Scientist: How does a binder grip a mostly helical surface where nonpolar side chains lie right beside charged ones? It has to cover the first kind without stripping water from the second and leaving them unpartnered. The target is a SiaC family regulatory phosphoprotein domain-containing protein from Bacteroidota, and the binder is a nanobody, numbered sequentially rather than by an antibody scheme.

Target sequence: MKSYSVNGTLVSPAVDFNIETRVLEISGYSRPENVRDFYFPLIQWLDDLNVFLVNNRSLNVSIEPFTFKFKFIYFNSSSAKFIYDIIIMLNNFQKDGFPMKIYWYYDADDDELREAGEELSDMANVPFFYVESKRE

Starting nanobody: QVQLVESGGGLVQPGGSLRLSCAASGFTISDYFMTWVRQAPGKGPEWIAVIFTDEPISRTDSTKGRFTISRDNAKNTLYLQMTSLKPEDTALYYCAKSGLSDGRKRYRGPGTQVTVSS

Here is the predicted structure of the unmutated complex.
Amino acid sequence: MKSYSVNGTLVSPAVDFNIETRVLEISGYSRPENVRDFYFPLIQWLDDLNVFLVNNRSLNVSIEPFTFKFKFIYFNSSSAKFIYDIIIMLNNFQKDGFPMKIYWYYDADDDELREAGEELSDMANVPFFYVESKRE
Amino acid sequence: QVQLVESGGGLVQPGGSLRLSCAASGFTISDYFMTWVRQAPGKGPEWIAVIFTDEPISRTDSTKGRFTISRDNAKNTLYLQMTSLKPEDTALYYCAKSGLSDGRKRYRGPGTQVTVSS
Repeated sequence: MKSYSVNGTLVSPAVDFNIETRVLEISGYSRPENVRDFYFPLIQWLDDLNVFLVNNRSLNVSIEPFTFKFKFIYFNSSSAKFIYDIIIMLNNFQKDGFPMKIYWYYDADDDELREAGEELSDMANVPFFYVESKRE
Repeated sequence: QVQLVESGGGLVQPGGSLRLSCAASGFTISDYFMTWVRQAPGKGPEWIAVIFTDEPISRTDSTKGRFTISRDNAKNTLYLQMTSLKPEDTALYYCAKSGLSDGRKRYRGPGTQVTVSS
């Protein structure tokens, strides 16, 4: 199972899914021209990770949690659909016995981003850790 | 001005069916996550179903397979088809507009009462 990374652009997020550290991160702006083409590989990678973990359950004696970090600056409505789907997949990891901590980052003066995280958490019935950040 | 108005509730016997409607004005429902939420007396809100675009699916084990969310974009109207109704489904049902992605406020309708009793 390989780690996955994508460089961010002005319209699409940076992605850093690191298998060895168990830290999965998506950051930046999300308004890609083809939102499905951007997010489908991420969703496929997460599905492949779940299959890999299930198939190797008896070999994995360490139960260290995965950490998923949502570090968006902005995302549009079409991105929100795929973000919601990712959150549902992360919840399925937890249900399959793979600990997953979900972190939602927001700038201190961005109440709308904090509220977006709360609404996604409510709709998915998946709790988040909220992290206030300041940029220098 | 954003408005959401639910209809189609009422008294129904166990095993029965109802179709709830939510007429939306002041915004285009296909641009947002739309939800059905219910609240029984003495309980907190329960998110039953979520739709965005054509295809998301919905949330509680107690209603899975019995309740289906849909919409008619031409009528700007959201629906909840309920089947195999149980007394435990008795609640105030309301639709909600998400505020996701652009900082718009969440809005909810006043709700429609569903009572399942013999």

Colleague: All the structures here are predicted, and every verdict on binding is computed from them rather than measured. At the start, the binder's Phe33, Thr35, Trp47, Val50 and Leu100 surround target Met123, while its CDR3 loop makes polar contacts with target Glu119 and Asp122.

Scientist: Would the F33W+S101M design outcompete the starting nanobody?

Colleague: Yes, by a wide predicted margin. In CDR1, Trp33 keeps phenylalanine's contacts with target Ala80, Lys81 and Met123, though not Tyr84. In CDR3, Ser101 lies against target Ser77, whereas Met101 reaches Phe75. Binder Trp47 also gains a backbone hydrogen bond to target Asn125. More nonpolar surface may be buried, but neither replacement can take the credit alone. Both carry forward as the running best.

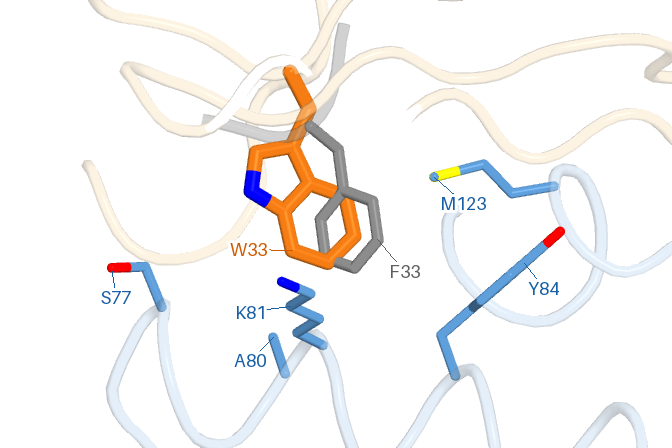
F33W beside target Ala80, Lys81, Tyr84 and Met123, with the old side chain gray, the new one orange and target residues blue. These views use one predicted model apiece and draw its polar contacts as dashes; the discussion ignores those that don't recur across predictions.

Scientist: Tell me whether S98L compromises or strengthens binding.

Colleague: Predicted binding is badly compromised. Ser98 in CDR3 hydrogen-bonds to target Glu119, and with leucine no reliable complex emerges. Leucine both removes the hydroxyl and adds bulk, and this design cannot separate those effects.

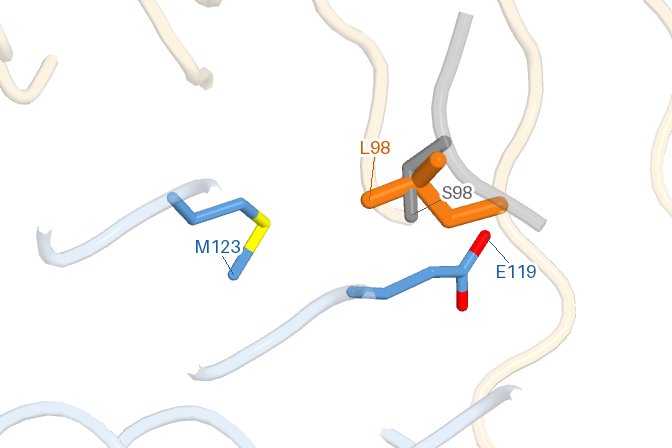
S98L beside target Glu119 and Met123.

Scientist: What does M101D do to affinity?

Colleague: It reduces predicted affinity. Binder Met101 rests on target Phe75, but aspartate only grazes Ser77. The nanobody shifts, gaining contacts with target Tyr74 and Glu112 while losing others, including the hydrogen bond to Asn125. A short, charged side chain is probably a poor partner for that phenylalanine.

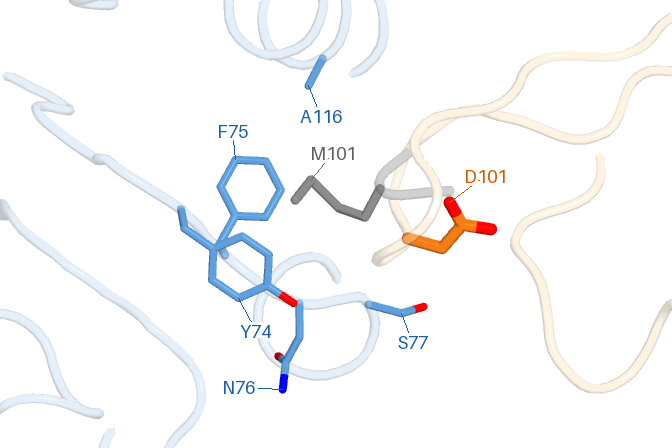
M101D near target Tyr74, Phe75 and Ser77.

Scientist: Should I prioritize G99S+R106G when choosing which binders to make?

Colleague: No, deprioritize it; expected binding falls sharply. In CDR3, the Gly99 backbone hydrogen-bonds to target Glu119, while Arg106 lies along Glu119 and forms a salt bridge with Asp122. The new design cannot be placed with confidence. Losing the positive charge or glycine's backbone freedom could each be responsible.

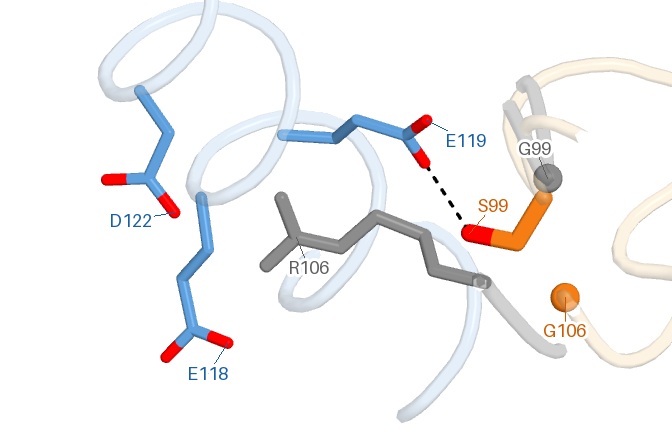
G99S+R106G beside target Glu118, Glu119 and Asp122.

Scientist: Is M101W an upgrade?

Colleague: No, a large predicted downgrade. Methionine's contact with target Phe75 gives way to an uncertain binding arrangement. Since aspartate also loses here, I infer that the position suits a flexible nonpolar chain better than a negative charge or a broad, rigid ring.

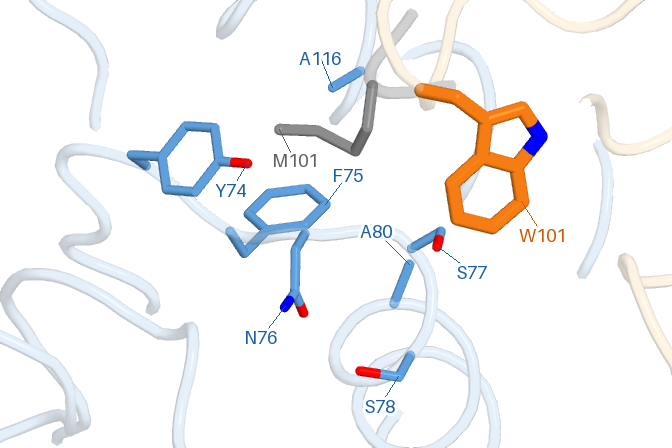
M101W near target Tyr74, Phe75, Ser77 and Ala116.

Scientist: Is V50W tolerated without loss of affinity?

Colleague: No, much of the computed affinity is lost. Val50 in CDR2 sits against target Tyr84 and Met123, and the tryptophan design finds no convincing fit. There may be too little room between the proteins for an indole ring.

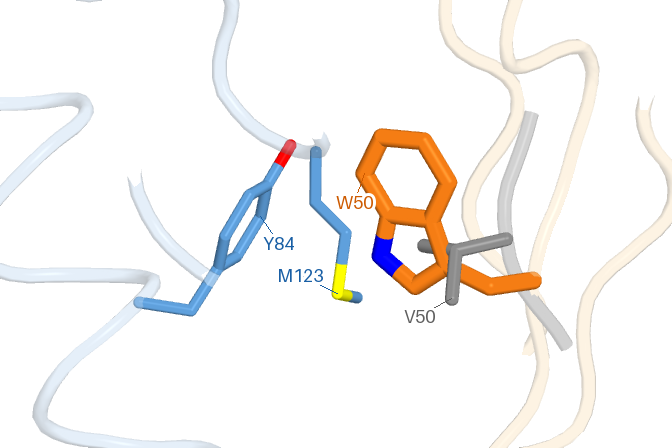
V50W beside target Tyr84 and Met123.

Scientist: Would F52W outcompete the running best?

Colleague: No, it is predicted to lose heavily. Phe52 in CDR2 leans on target Lys81, whose hydrocarbon stem can support an aromatic ring. Tryptophan is aromatic too, yet gives no dependable complex, which suggests that ring size or shape matters.

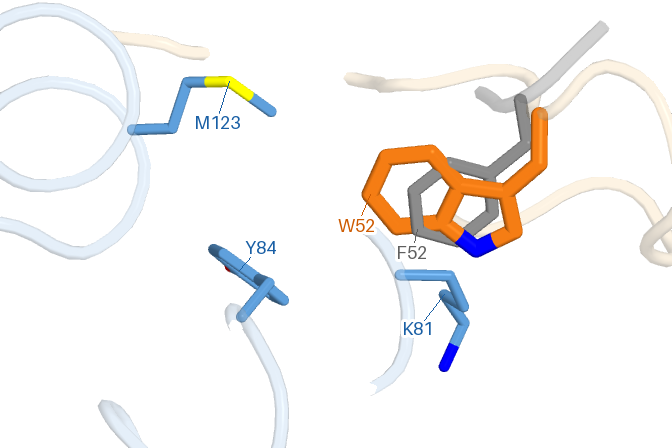
F52W near target Lys81, Tyr84 and Met123.

Scientist: Tell me whether S98Y compromises or strengthens binding.

Colleague: It severely compromises modelled binding. Where serine hydrogen-bonds to target Glu119, tyrosine leaves the binder's placement unresolved. It has a hydroxyl, but at the far end of a large ring, probably in the wrong place to substitute.

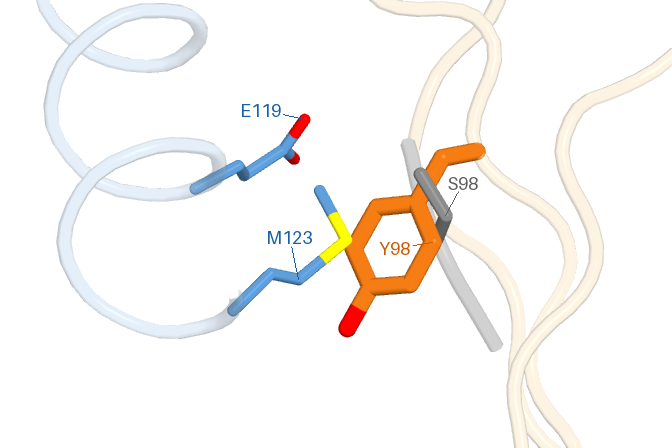
S98Y beside target Glu119 and Met123.

Scientist: What does G99K+L100K do to affinity?

Colleague: It greatly reduces predicted affinity. Both original CDR3 residues make backbone hydrogen bonds to target Glu119, and Leu100 nestles against Ala116, Glu119 and Leu120. With the lysines, the binder moves: Lys99 forms a salt bridge with target Glu115, Lys100 only brushes Glu112, and the bond to Asn125 disappears. A new charge pair apparently cannot repay the lost packing and hydrogen bonds.

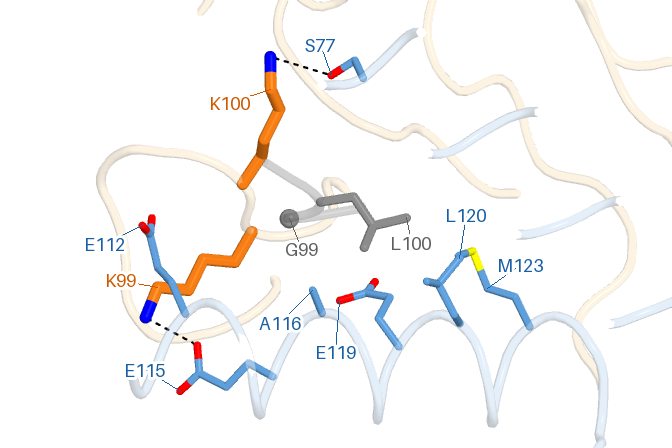
G99K+L100K near target Glu112, Glu115, Ala116, Glu119 and Leu120.

Scientist: Should I prioritize T35Y+V50A?

Colleague: No, computed binding falls steeply. Thr35 in CDR1 and Val50 both touch target Met123, and Val50 also meets Tyr84. Enlarging one while shrinking the other yields no trustworthy structure for the complex. Tyrosine might crowd the methionine, alanine might leave a gap, or both.

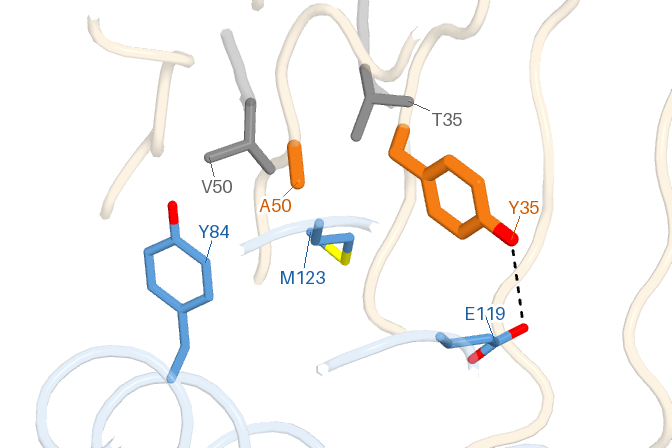
T35Y+V50A near target Tyr84, Glu119 and Met123.

Scientist: Is P56S an upgrade?

Colleague: Yes, a predicted upgrade. Pro56 in CDR2 has no consistent contact with the target, and serine only skims its Lys81. Elsewhere, framework Asp61 gains a salt bridge with target Lys95, while binder Trp47 and Val50 lose contact with target Asp122 and Tyr84, respectively. Removing proline may let the loop settle differently, but the local contacts don't explain the gain. P56S joins F33W+S101M in the running best.

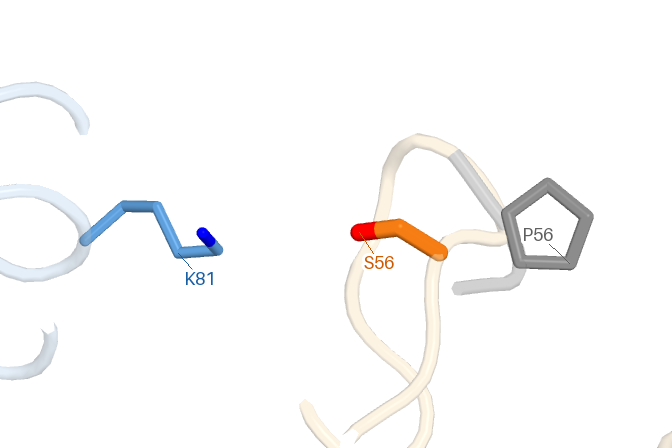
P56S near target Lys81, with the old binder laid onto the new pose.

Scientist: Is R106K tolerated without loss of affinity?

Colleague: No, expected affinity drops a long way. Lysine keeps arginine's contact with target Glu119 but loses the salt bridge with Asp122. Binder Trp33 picks up target Leu120, while the hydrogen bond to Asn125 goes. Positive charge alone seems insufficient; arginine's longer reach and broad guanidinium group probably matter.

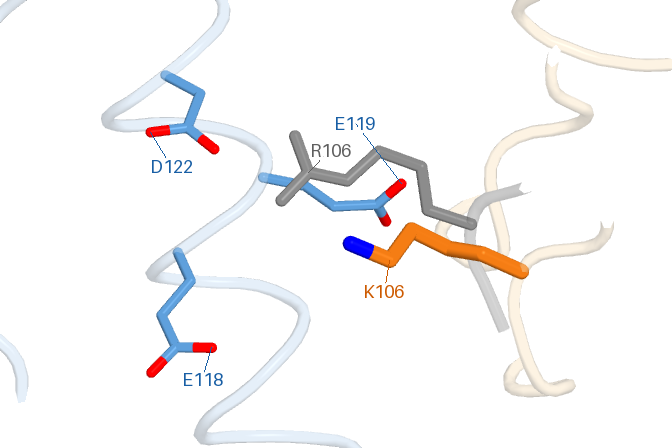
R106K beside target Glu118, Glu119 and Asp122.

Scientist: Would L100K+R106Y outcompete the running best?

Colleague: No, it is expected to fall far behind. It replaces both the leucine that covers target Ala116 and Leu120 and the arginine that pairs with Asp122, and no credible docking results. Either replacement could be costly, since one charges a nonpolar contact and the other removes an acid's partner.

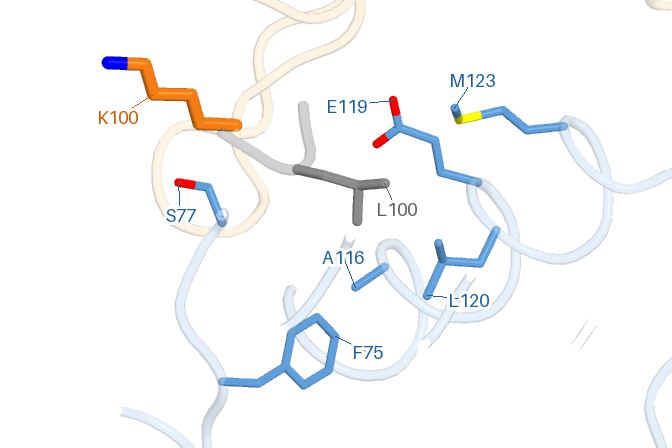
L100K near target Ala116, Glu119, Leu120 and Met123.

Scientist: Tell me how S98Y affects binding now that the binder carries Ser56.

Colleague: Predicted binding is again severely compromised. Serine still bonds to target Glu119 in the running best, and tyrosine still gives no settled complex. The CDR2 change does not appear to make room for it.

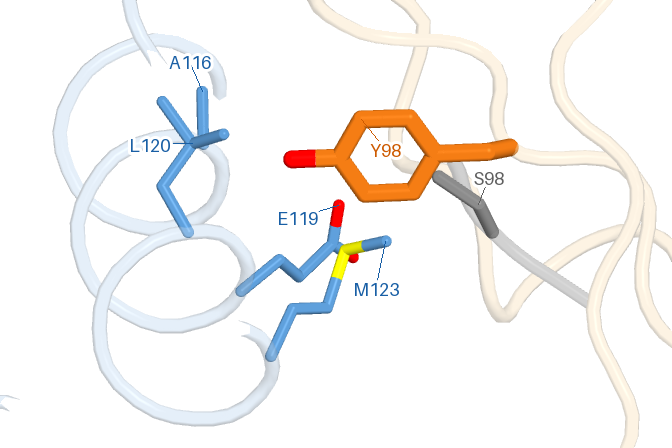
S98Y near target Ala116, Glu119, Leu120 and Met123.

Scientist: What does S98V do to affinity?

Colleague: It raises predicted affinity. Valine trades serine's hydrogen bond to target Glu119 for nonpolar contact with Met123. Binder Met101 leaves target Ser77 for Tyr74, Phe75 and Glu112, while binder Val50 loses touch with Met123. So the hydroxyl is dispensable, and the trouble with leucine and tyrosine is more likely their size or shape. S98V carries forward into the running best.

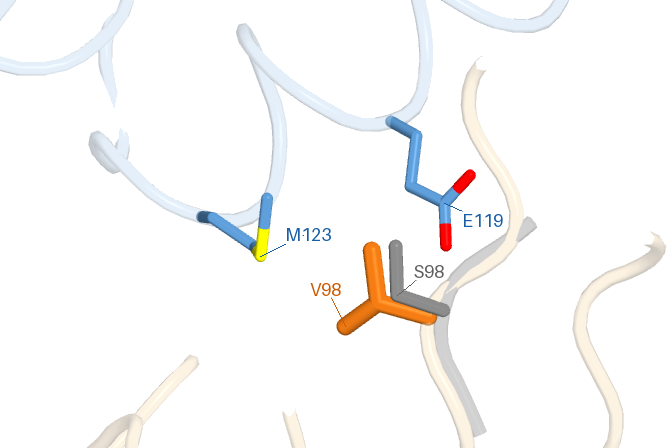
S98V beside target Glu119 and Met123.

Scientist: Should I prioritize V98R?

Colleague: No, deprioritize it; modelled binding falls. Arginine keeps valine's contact with target Met123 and adds a salt bridge with Glu119. However, binder Arg106 loses its bridge to Asp122, and binder Leu100 and Asp102 lose packing against target Ala116 and Tyr74, respectively. The flexible chain seems to find room, but at its neighbours' expense.

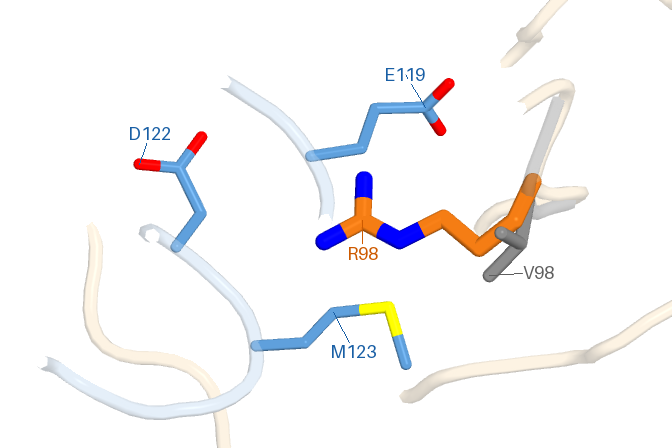
V98R beside target Glu119, Asp122 and Met123.

Scientist: Is V98W+G99A an upgrade?

Colleague: No, a major downgrade in the predictions. In the running best, Val98 touches target Met123 and the Gly99 backbone bonds to Glu119; with both replaced, the binding geometry is uncertain. Crowding by tryptophan would fit the other large residues tried at 98, though alanine may also disturb the loop.

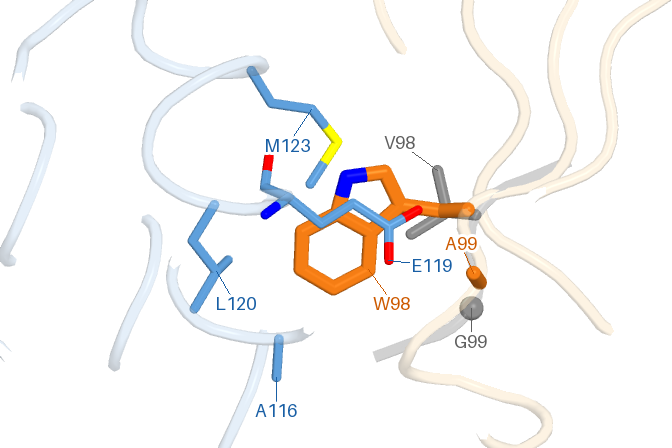
V98W+G99A near target Glu119 and Met123, with the variant laid onto the earlier design's pose.

Scientist: Which design is best overall?

Colleague: The one carrying F33W+P56S+S98V+S101M. It is predicted to bind far better than the start, and its interface is modelled with confidence.

Its sequence: QVQLVESGGGLVQPGGSLRLSCAASGFTISDYWMTWVRQAPGKGPEWIAVIFTDESISRTDSTKGRFTISRDNAKNTLYLQMTSLKPEDTALYYCAKVGLMDGRKRYRGPGTQVTVSS

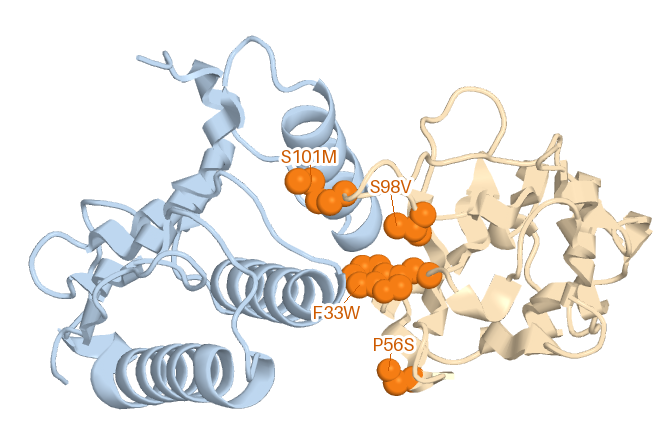
The whole final complex, with the target pale blue, the binder pale orange and the side chains that differ from the start as orange spheres.

Scientist: What does this target want from a binder?

Colleague: The predictions favor a closely fitted, largely nonpolar collar around target Met123, made of binder Trp33, Thr35, Trp47 and a compact Val98. Beside it, the rings of Trp33 and Phe52 cover target Lys81 and Tyr84. In CDR3, they favor nonpolar Leu100 against target Ala116 and Leu120, and flexible Met101 against Tyr74 and Phe75.

For the target's acids, they favor precisely placed partners: the backbone of binder Gly99 and Leu100 for Glu119, and arginine at 106 for Glu118 and Asp122. They also prefer serine to proline at binder position 56, for unclear reasons. The evidence at 33, 35, 99 and 100 is less direct, because those positions change only in paired replacements.

The predictions argue against tryptophan at 50, 52 or 101, against the residues larger than valine tried at 98, and against aspartate at 101 or even lysine at 106. Above all, they disfavor adding bulk or a new salt bridge at the cost of the packing and polar contacts already in place.